# Substitutions in a nanobody against a YdhG-like protein

The target was a YdhG-like domain-containing protein from Bacteroidota. The site was a mostly helical surface with adjoining loops, where a few hydrophobic side chains lay among lysines and acidic residues.

Target sequence: MKSTDVFELVIQDFSEEIKNIAREIRNLVYKVFPEAVEVVWITQKNIGFGTGSKKKTEHFCWLMPATNHVTFGFNYGAELPDPKNLLEGTGKLFRHCKIKSIAALDNPDLIKLLKYATTYRVPTNK

The binder was a 112-residue nanobody (VHH), which started as: EVQLVESGGGLVQAGGSLRLSCVASGITISTYGMAWYRQPPGNERDWVATIIEDRTGYADSVKGRFTVSRDNAKNTLYLQMNSLEPEDTATYYCWDLDTDIWGQGTLVTVSS

Backbone model:
Amino acid sequence: MKSTDVFELVIQDFSEEIKNIAREIRNLVYKVFPEAVEVVWITQKNIGFGTGSKKKTEHFCWLMPATNHVTFGFNYGAELPDPKNLLEGTGKLFRHCKIKSIAALDNPDLIKLLKYATTYRVPTNK
Amino acid sequence: EVQLVESGGGLVQAGGSLRLSCVASGITISTYGMAWYRQPPGNERDWVATIIEDRTGYADSVKGRFTVSRDNAKNTLYLQMNSLEPEDTATYYCWDLDTDIWGQGTLVTVSS
């Protein structure tokens, strides 16, 4: 294994269950948007994904592991179509859901939110 | 042209079974993910079952009663529905993750 995978460094101290959830969210992001640009904030234990590396203008989702779940967030979540009310939060734009098992990622309504997010208020990648 | 076509719907008594099919044309059935949704009369379209690679997932209301599967050789997604209840009455749609395409739906009516 190449020891320079910064994503793995962020999650290394979490339980195997949390590590696997985080890896599956990451896999889902790349499946939905293969050209995703990943930025890792090791100290904050936050991983962002975008059409480019600029958090302010180019990121559409992020994940953050916690003790009992992985937070899966959407930078413009307040404006995404969420008819099933999967997202929570009270911020101006940021919304999130707490992923407590890999099974939660089988809900295609969450996948649809992610697909929309990859083109909403972010530049198209070239 | 990419199309998904559902079939197998019909009228069935409560407690009965039906098997729905969704045949894809113009694409190879997705190796990543496909799903079944249903829309009860006068209601929103709701998730029923998902197959993603080798994993299957189910809405709580159908868990244990419905089984999703696919046959890549026949380019077909299936939904086996057992122990049907009147609340299962809906138009059933298939959806493909990769193409984001929906079928036209097949009506299932469960009589009490």
């Amino acid at each position: 294994m190449k020891s320079t995978d910064v994503f793995e460094l962020v999650i290394q101290d979490f339980s195997e269950e949390i590590k696997n959830i985080a890896r599956e969210i990451r896999n889902l992001v790349y499946k939905v948007f293969p050209e995703a640009v990943e930025v890792v904030w090791i100290t904050q234990k936050n991983i962002g994904f975008g059409t480019g590396s600029k958090k302010k203008t180019e990121h559409f989702c992020w994940l953050m592991p916690a003790t009992n779940h992985v937070t899966f967030g959407f930078n413009y979540g307040a404006e995404l179509p969420d008819p099933k009310n999967l997202l929570e939060g009270t911020g101006k734009l940021f919304r999130h859901c707490k992923i407590k098992s890999i099974a939660a990622l089988d809900n295609p309504d969450l996948i649809k939110l992610l697909k929309y997010a990859t083109t909403y208020r972010v530049p198209t990648n070239k | 042209e990419v199309q998904l076509v559902e079939s197998g719907g019909g009228l069935v008594q409560a407690g009965g079974s039906l098997r729905l099919s969704c045949v894809a044309s113009g694409i190879t059935i997705s190796t990543y993910g496909m799903a079944w949704y249903r829309q009860p009369p006068g209601n929103e379209r709701d998730w029923v079952a998902t197959i993603i690679e080798d994993r299957t997932g189910y809405a709580d209301s159908v868990k244990g009663r419905f089984t999703v599967s696919r046959d890549n050789a026949k380019n077909t997604l299936y939904l086996q529905m057992n122990s049907l209840e009147p609340e299962d009455t809906a138009t059933y749609y298939c959806w493909d993750l990769d193409t984001d395409i929906w079928g036209q739906g097949t009506l299932v009516t469960v009589s009490s």

All structures and outcomes here came from computational predictions of the interface, and no affinity was measured. Numbering is sequential along each chain and does not follow an antibody scheme. Each variant was made from, and compared with, the working design, meaning the best one up to that point.

## 1. D to L at position 100

In the starting nanobody, D100 of CDR3 rested against target K115. With leucine there, the variant was predicted to bind far worse, and the substitution was dropped. The model could no longer place the nanobody with confidence. Leucine is close to aspartate in size but uncharged, so a plausible cause was the loss of an acidic group beside a lysine-rich helix.

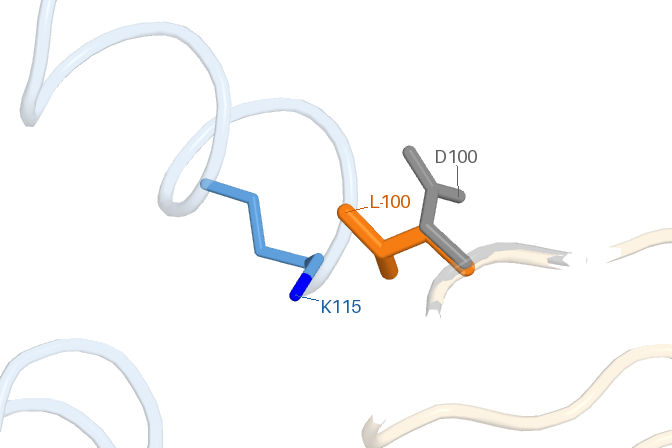
D to L at position 100, overlaid on the working design's pose near target K115, with the old side chain in gray, the new one in orange and the target residue in blue. In every panel, a dashed line is a polar contact in that particular model; some don't hold up in repeat predictions, and the text doesn't count them.

## 2. Y to N at position 32

Y32 of CDR1 lay against target L28 and K31. Asparagine in its place was expected to make a much weaker binder, so the tyrosine stayed. No reliable complex emerged. With the interface as it then stood, the nanobody may have depended on the ring to cover the leucine and the hydrocarbon stem of the lysine.

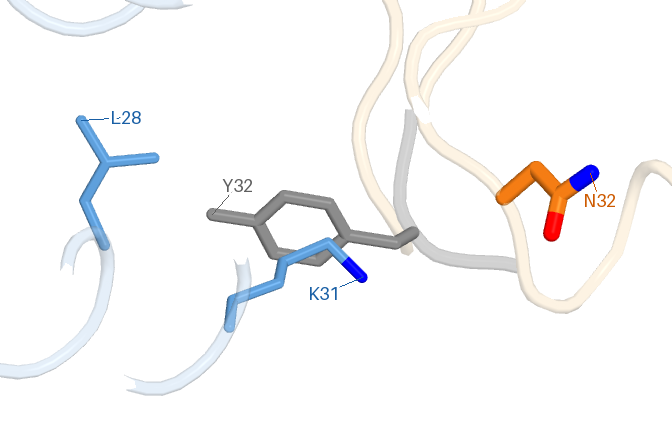
Y to N at position 32, shown with target L28 and K31.

## 3. I to P at position 52

I52 of CDR2 only grazed target L105, D106 and I111. The proline variant was far less likely to bind, by the model, and was set aside. It had no dependable binding geometry to inspect. Proline restricts the backbone and removes an amide hydrogen, so a distorted CDR2 could have added to the cost of losing the isoleucine side chain.

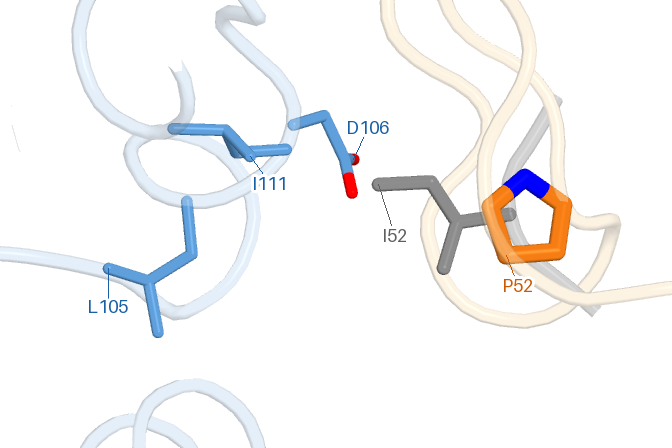
I to P at position 52, superimposed on the working design's pose beside target L105, D106 and I111.

## 4. G to K at position 57

G57 of CDR2 made marginal contact with target D106. Introducing lysine was predicted to impair binding severely, and the working design kept its glycine. A positive charge near an aspartate looks attractive on paper, but the model found no convincing arrangement of the two proteins. The long, charged side chain may have been hard to accommodate so close to the target.

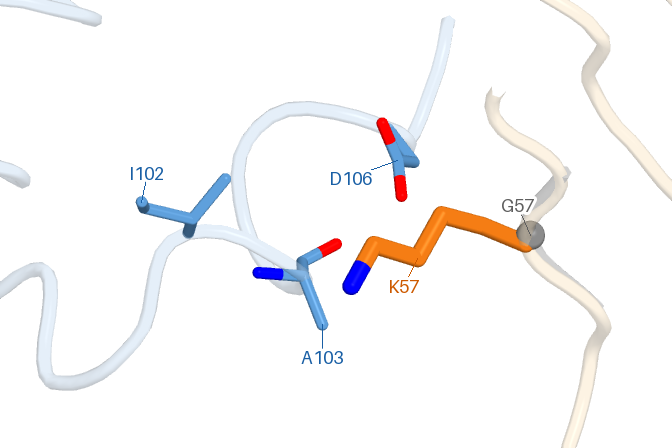
G to K at position 57, laid over the working design's pose with target I102, A103 and D106.

## 5. Y to G at position 32

This substitution removed the whole side chain of nanobody Y32, which leaned on target L28 and K31. The variant was expected to be a far weaker binder and was not kept. Its placement on the target was uncertain. Together with the asparagine result, this suggested that the starting interface needed the ring's packing, although glycine could also have loosened CDR1.

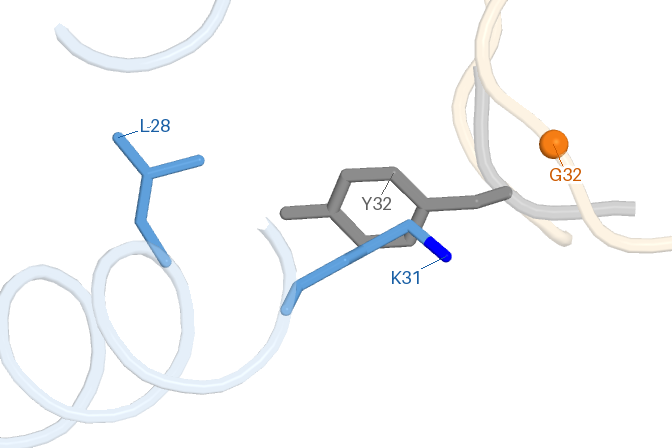
Y to G at position 32, next to target L28 and K31.

## 6. T to W at position 50

T50 of CDR2 sat against target D106 and hydrogen bonded to its backbone. With tryptophan here, the nanobody was predicted to bind much worse, so threonine remained. There was no trustworthy complex from which to read contacts. The likeliest explanation was size, since a rigid indole needs far more room than threonine occupied against this target loop.

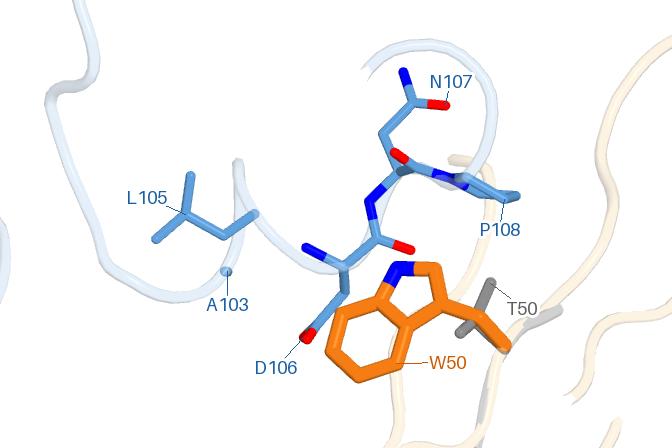
T to W at position 50, overlaid on the working design's pose among target A103, L105, D106, N107 and P108.

## 7. W to Q at position 95

W95 of CDR3 was in contact with target P108 and K112. Glutamine left predicted binding about the same, and the working design retained tryptophan.

Q95 formed a hydrogen bond to target K112, as did framework Y37. Nanobody Y32 reached target I111, while nanobody L97 shifted from I111 to P108, and framework W102 lost its contact with K112. The new polar bonds and rearranged packing apparently made up for the missing ring.

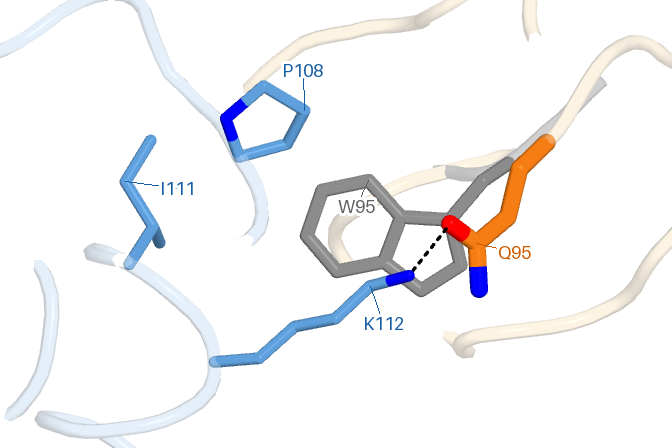
W to Q at position 95, with target P108, I111 and K112.

## 8. D to W at position 100

Nanobody D100, the CDR3 residue lying against target K115, was exchanged for tryptophan. By the model, this variant was much less likely to bind, and it was discarded. No well-defined complex was obtained. Aromatic rings can interact favorably with lysine, but tryptophan fared as leucine had, which pointed to a preference for a small acidic residue over a hydrophobic one.

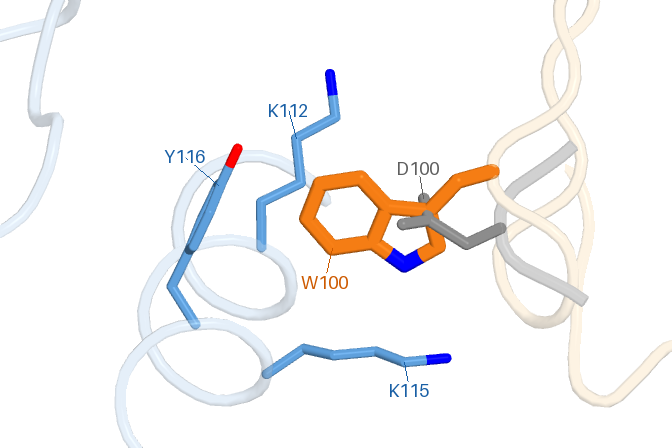
D to W at position 100, near target K112, K115 and Y116.

## 9. T to G at position 56

T56 of CDR2 made only glancing contact with target D106. Glycine was predicted to impair binding greatly, leaving the starting sequence as the working design. The model lost confidence in how the proteins met, and such a minor contact did not explain that. Added flexibility may have unsettled the loop, including neighboring R55, which formed salt bridges with target E24 and D106.

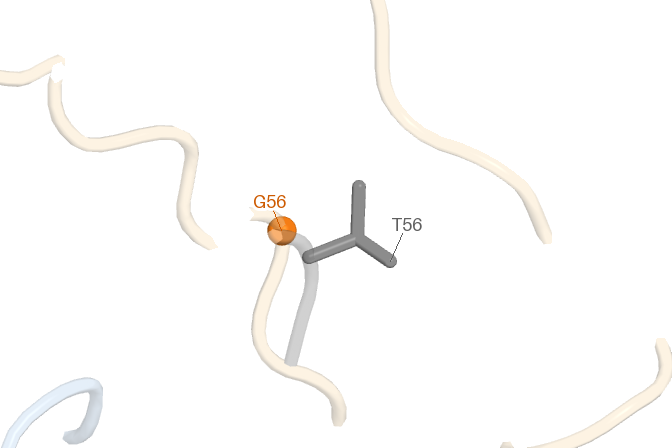
T to G at position 56, with no target residue near enough to be drawn.

## 10. T to L at position 50

Leucine replaced nanobody T50, which touched target D106 and hydrogen bonded to its backbone. The variant was predicted to bind better and became the working design.

L50 gave up the hydrogen bond but nestled against target D106, P108 and I111. Elsewhere, nanobody D100 gained a salt bridge to target K112, while nanobody W47 and R55 lost their packing against target D106 and I102, respectively. Leucine probably suited this spot because it could reach the hydrophobic proline and isoleucine without the bulk of tryptophan.

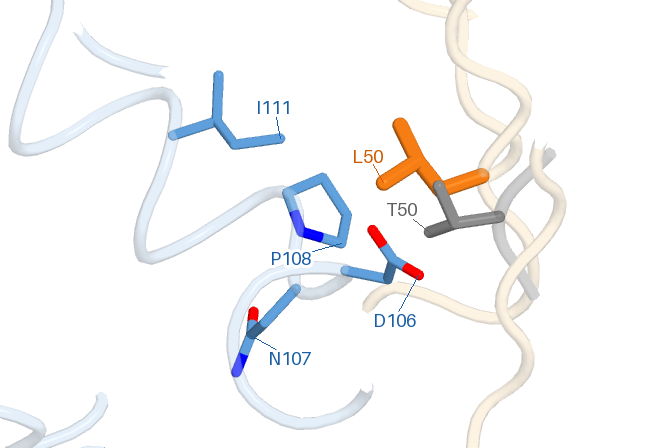
T to L at position 50, shown with target D106, N107, P108 and I111.

## 11. Y to N at position 32

In the working design carrying L50, Y32 of CDR1 had no consistent contact with the target. The asparagine variant was expected to be a stronger binder, and N32 was carried forward along with L50.

N32 lay against target K31. Nanobody I52 also gained contact with K31, and nanobody R55 settled against target E24. The same substitution had been very costly in variant 2, and the two backgrounds differed only at position 50. Presumably L50 had made the ring's packing dispensable, after which a smaller polar residue allowed a closer fit around target K31.

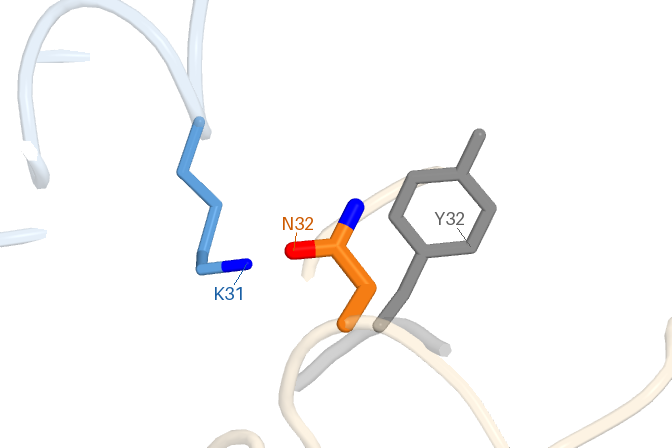
Y to N at position 32, beside target K31.

## 12. G to I at position 57

G57 of CDR2 still only brushed target D106. Isoleucine at this position was predicted to impair binding and was not adopted.

I57 did press against D106, and nanobody L97 gained packing with target K115. However, nanobody R55 lost both its salt bridge and its packing with target E24, and framework W47 lost contact with target N107. The branched, nonpolar side chain may have nudged CDR2 out of position while offering nothing to the polar groups nearby.

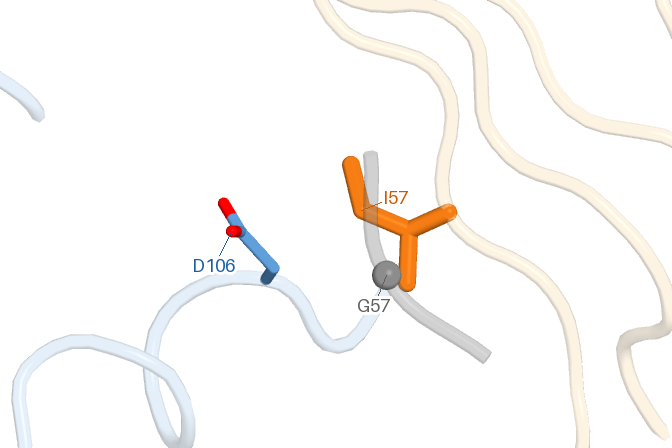
G to I at position 57, next to target D106.

## 13. R to V at position 55

R55 of CDR2 lay along target E24 and formed salt bridges with both E24 and D106. The valine variant was expected to be a much weaker binder, so arginine stayed. The model could not settle on a bound arrangement. Short, neutral valine could supply neither salt bridge, which suggested that reach and positive charge mattered between these two acidic residues.

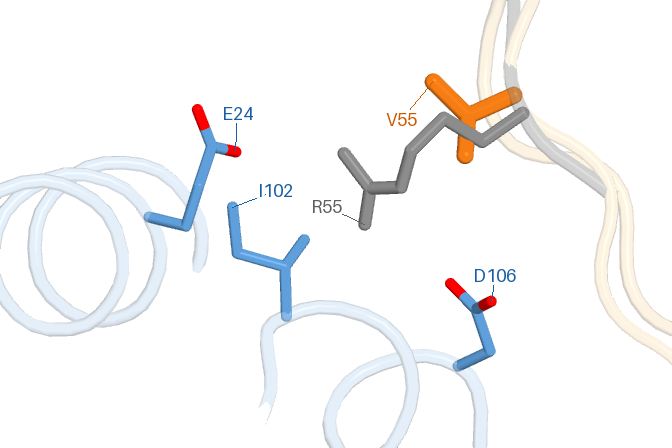
R to V at position 55, with target E24, I102 and D106.

## 14. G to N at position 57

Asparagine replaced nanobody G57, which had little more than a light touch on target D106. This variant was more likely to bind, by the model, and N57 joined N32 and L50 in the working design.

N57 rested on D106 and hydrogen bonded to the backbone of target A103 and D106. Nanobody E53 also came close to target E24, a potentially repulsive pairing. The new hydrogen bonds probably outweighed that cost. Lysine, tried in the starting background, and isoleucine had also added bulk here, so the benefit seemed to come from a compact amide that matched the target's backbone.

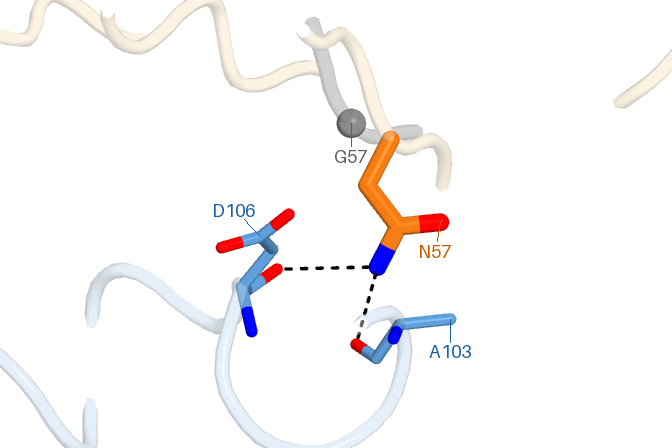
G to N at position 57, shown with target A103 and D106.

## 15. I to V at position 52

I52 of CDR2 now lay against target K31. With valine, one carbon smaller, the nanobody was predicted to bind worse, and isoleucine was retained. V52 lost the K31 contact and only skimmed target D106. Since both residues are branched and hydrophobic, the difference most likely came down to reach.

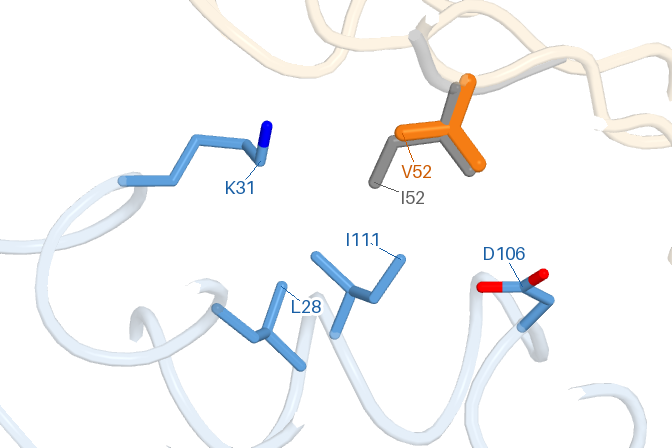
I to V at position 52, among target L28, K31, D106 and I111.

## 16. E to Y at position 53

E53 of CDR2 packed against target K31 and formed a salt bridge with it, but also sat near the negative charge of target E24. The tyrosine variant was predicted to bind about equally well, so the working design did not change.

Y53 kept the packing against K31, with neither the salt bridge nor the like-charge pairing. Nanobody R55 lost its packing against E24. Removing an attraction and a repulsion together may have roughly cancelled out.

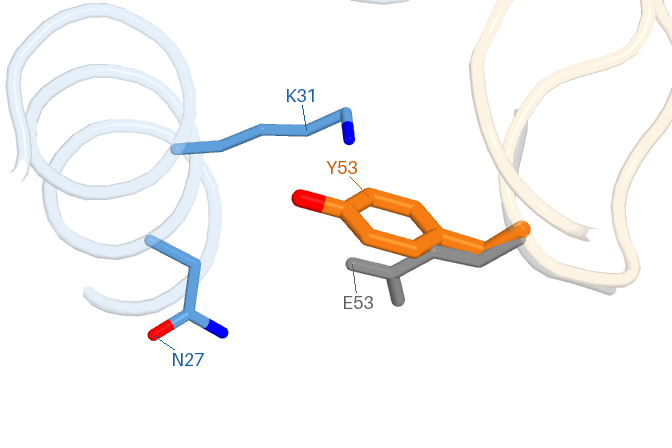
E to Y at position 53, near target N27 and K31.

## The final design and what the target favored

The best design overall was variant 14, which carried Y to N at position 32, T to L at position 50 and G to N at position 57. It was predicted to bind far better than the starting nanobody, and its interface was modelled with confidence.

Final sequence: EVQLVESGGGLVQAGGSLRLSCVASGITISTNGMAWYRQPPGNERDWVALIIEDRTNYADSVKGRFTVSRDNAKNTLYLQMNSLEPEDTATYYCWDLDTDIWGQGTLVTVSS

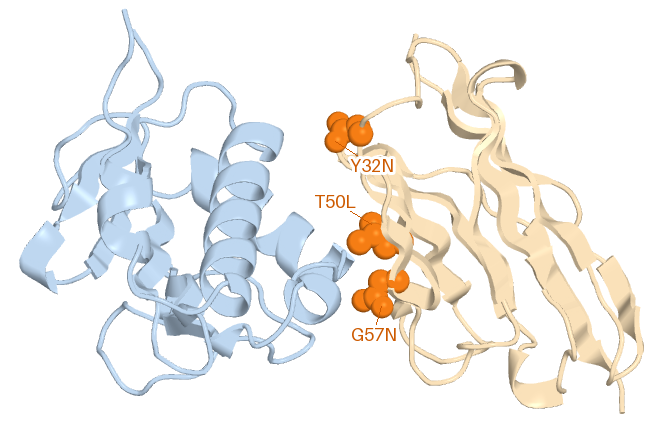
The whole final complex, with the target in pale blue, the nanobody in pale orange and the side chains that differ from the start as orange spheres.

The predictions favored a hydrophobic center around target P108 and I111. Nanobody A35, Y37, W47, L50 and W95 surrounded the proline, and L97 covered the isoleucine. Position 50 did best with a medium-sized aliphatic side chain, while position 95 also tolerated glutamine.

Around that center, the model favored matched charges and hydrogen bonds: arginine at position 55 between target E24 and D106, asparagine at 57 against the target backbone, and aspartate at 100 beside target K112 and K115. Near target K31, it preferred isoleucine at 52 and accepted glutamate or tyrosine at 53. Asparagine at 32 helped only once L50 was present. Framework E44, R45 and D46 engaged target K84, and Y37 hydrogen bonded to target D109, but no variant tested those contacts.

The predictions argued against hydrophobic replacements for nanobody R55 or D100, tryptophan at 50, proline or valine at 52, glycine at 56, and lysine or isoleucine at 57. They also disfavored removing the ring at position 32 while it still covered target L28 and K31.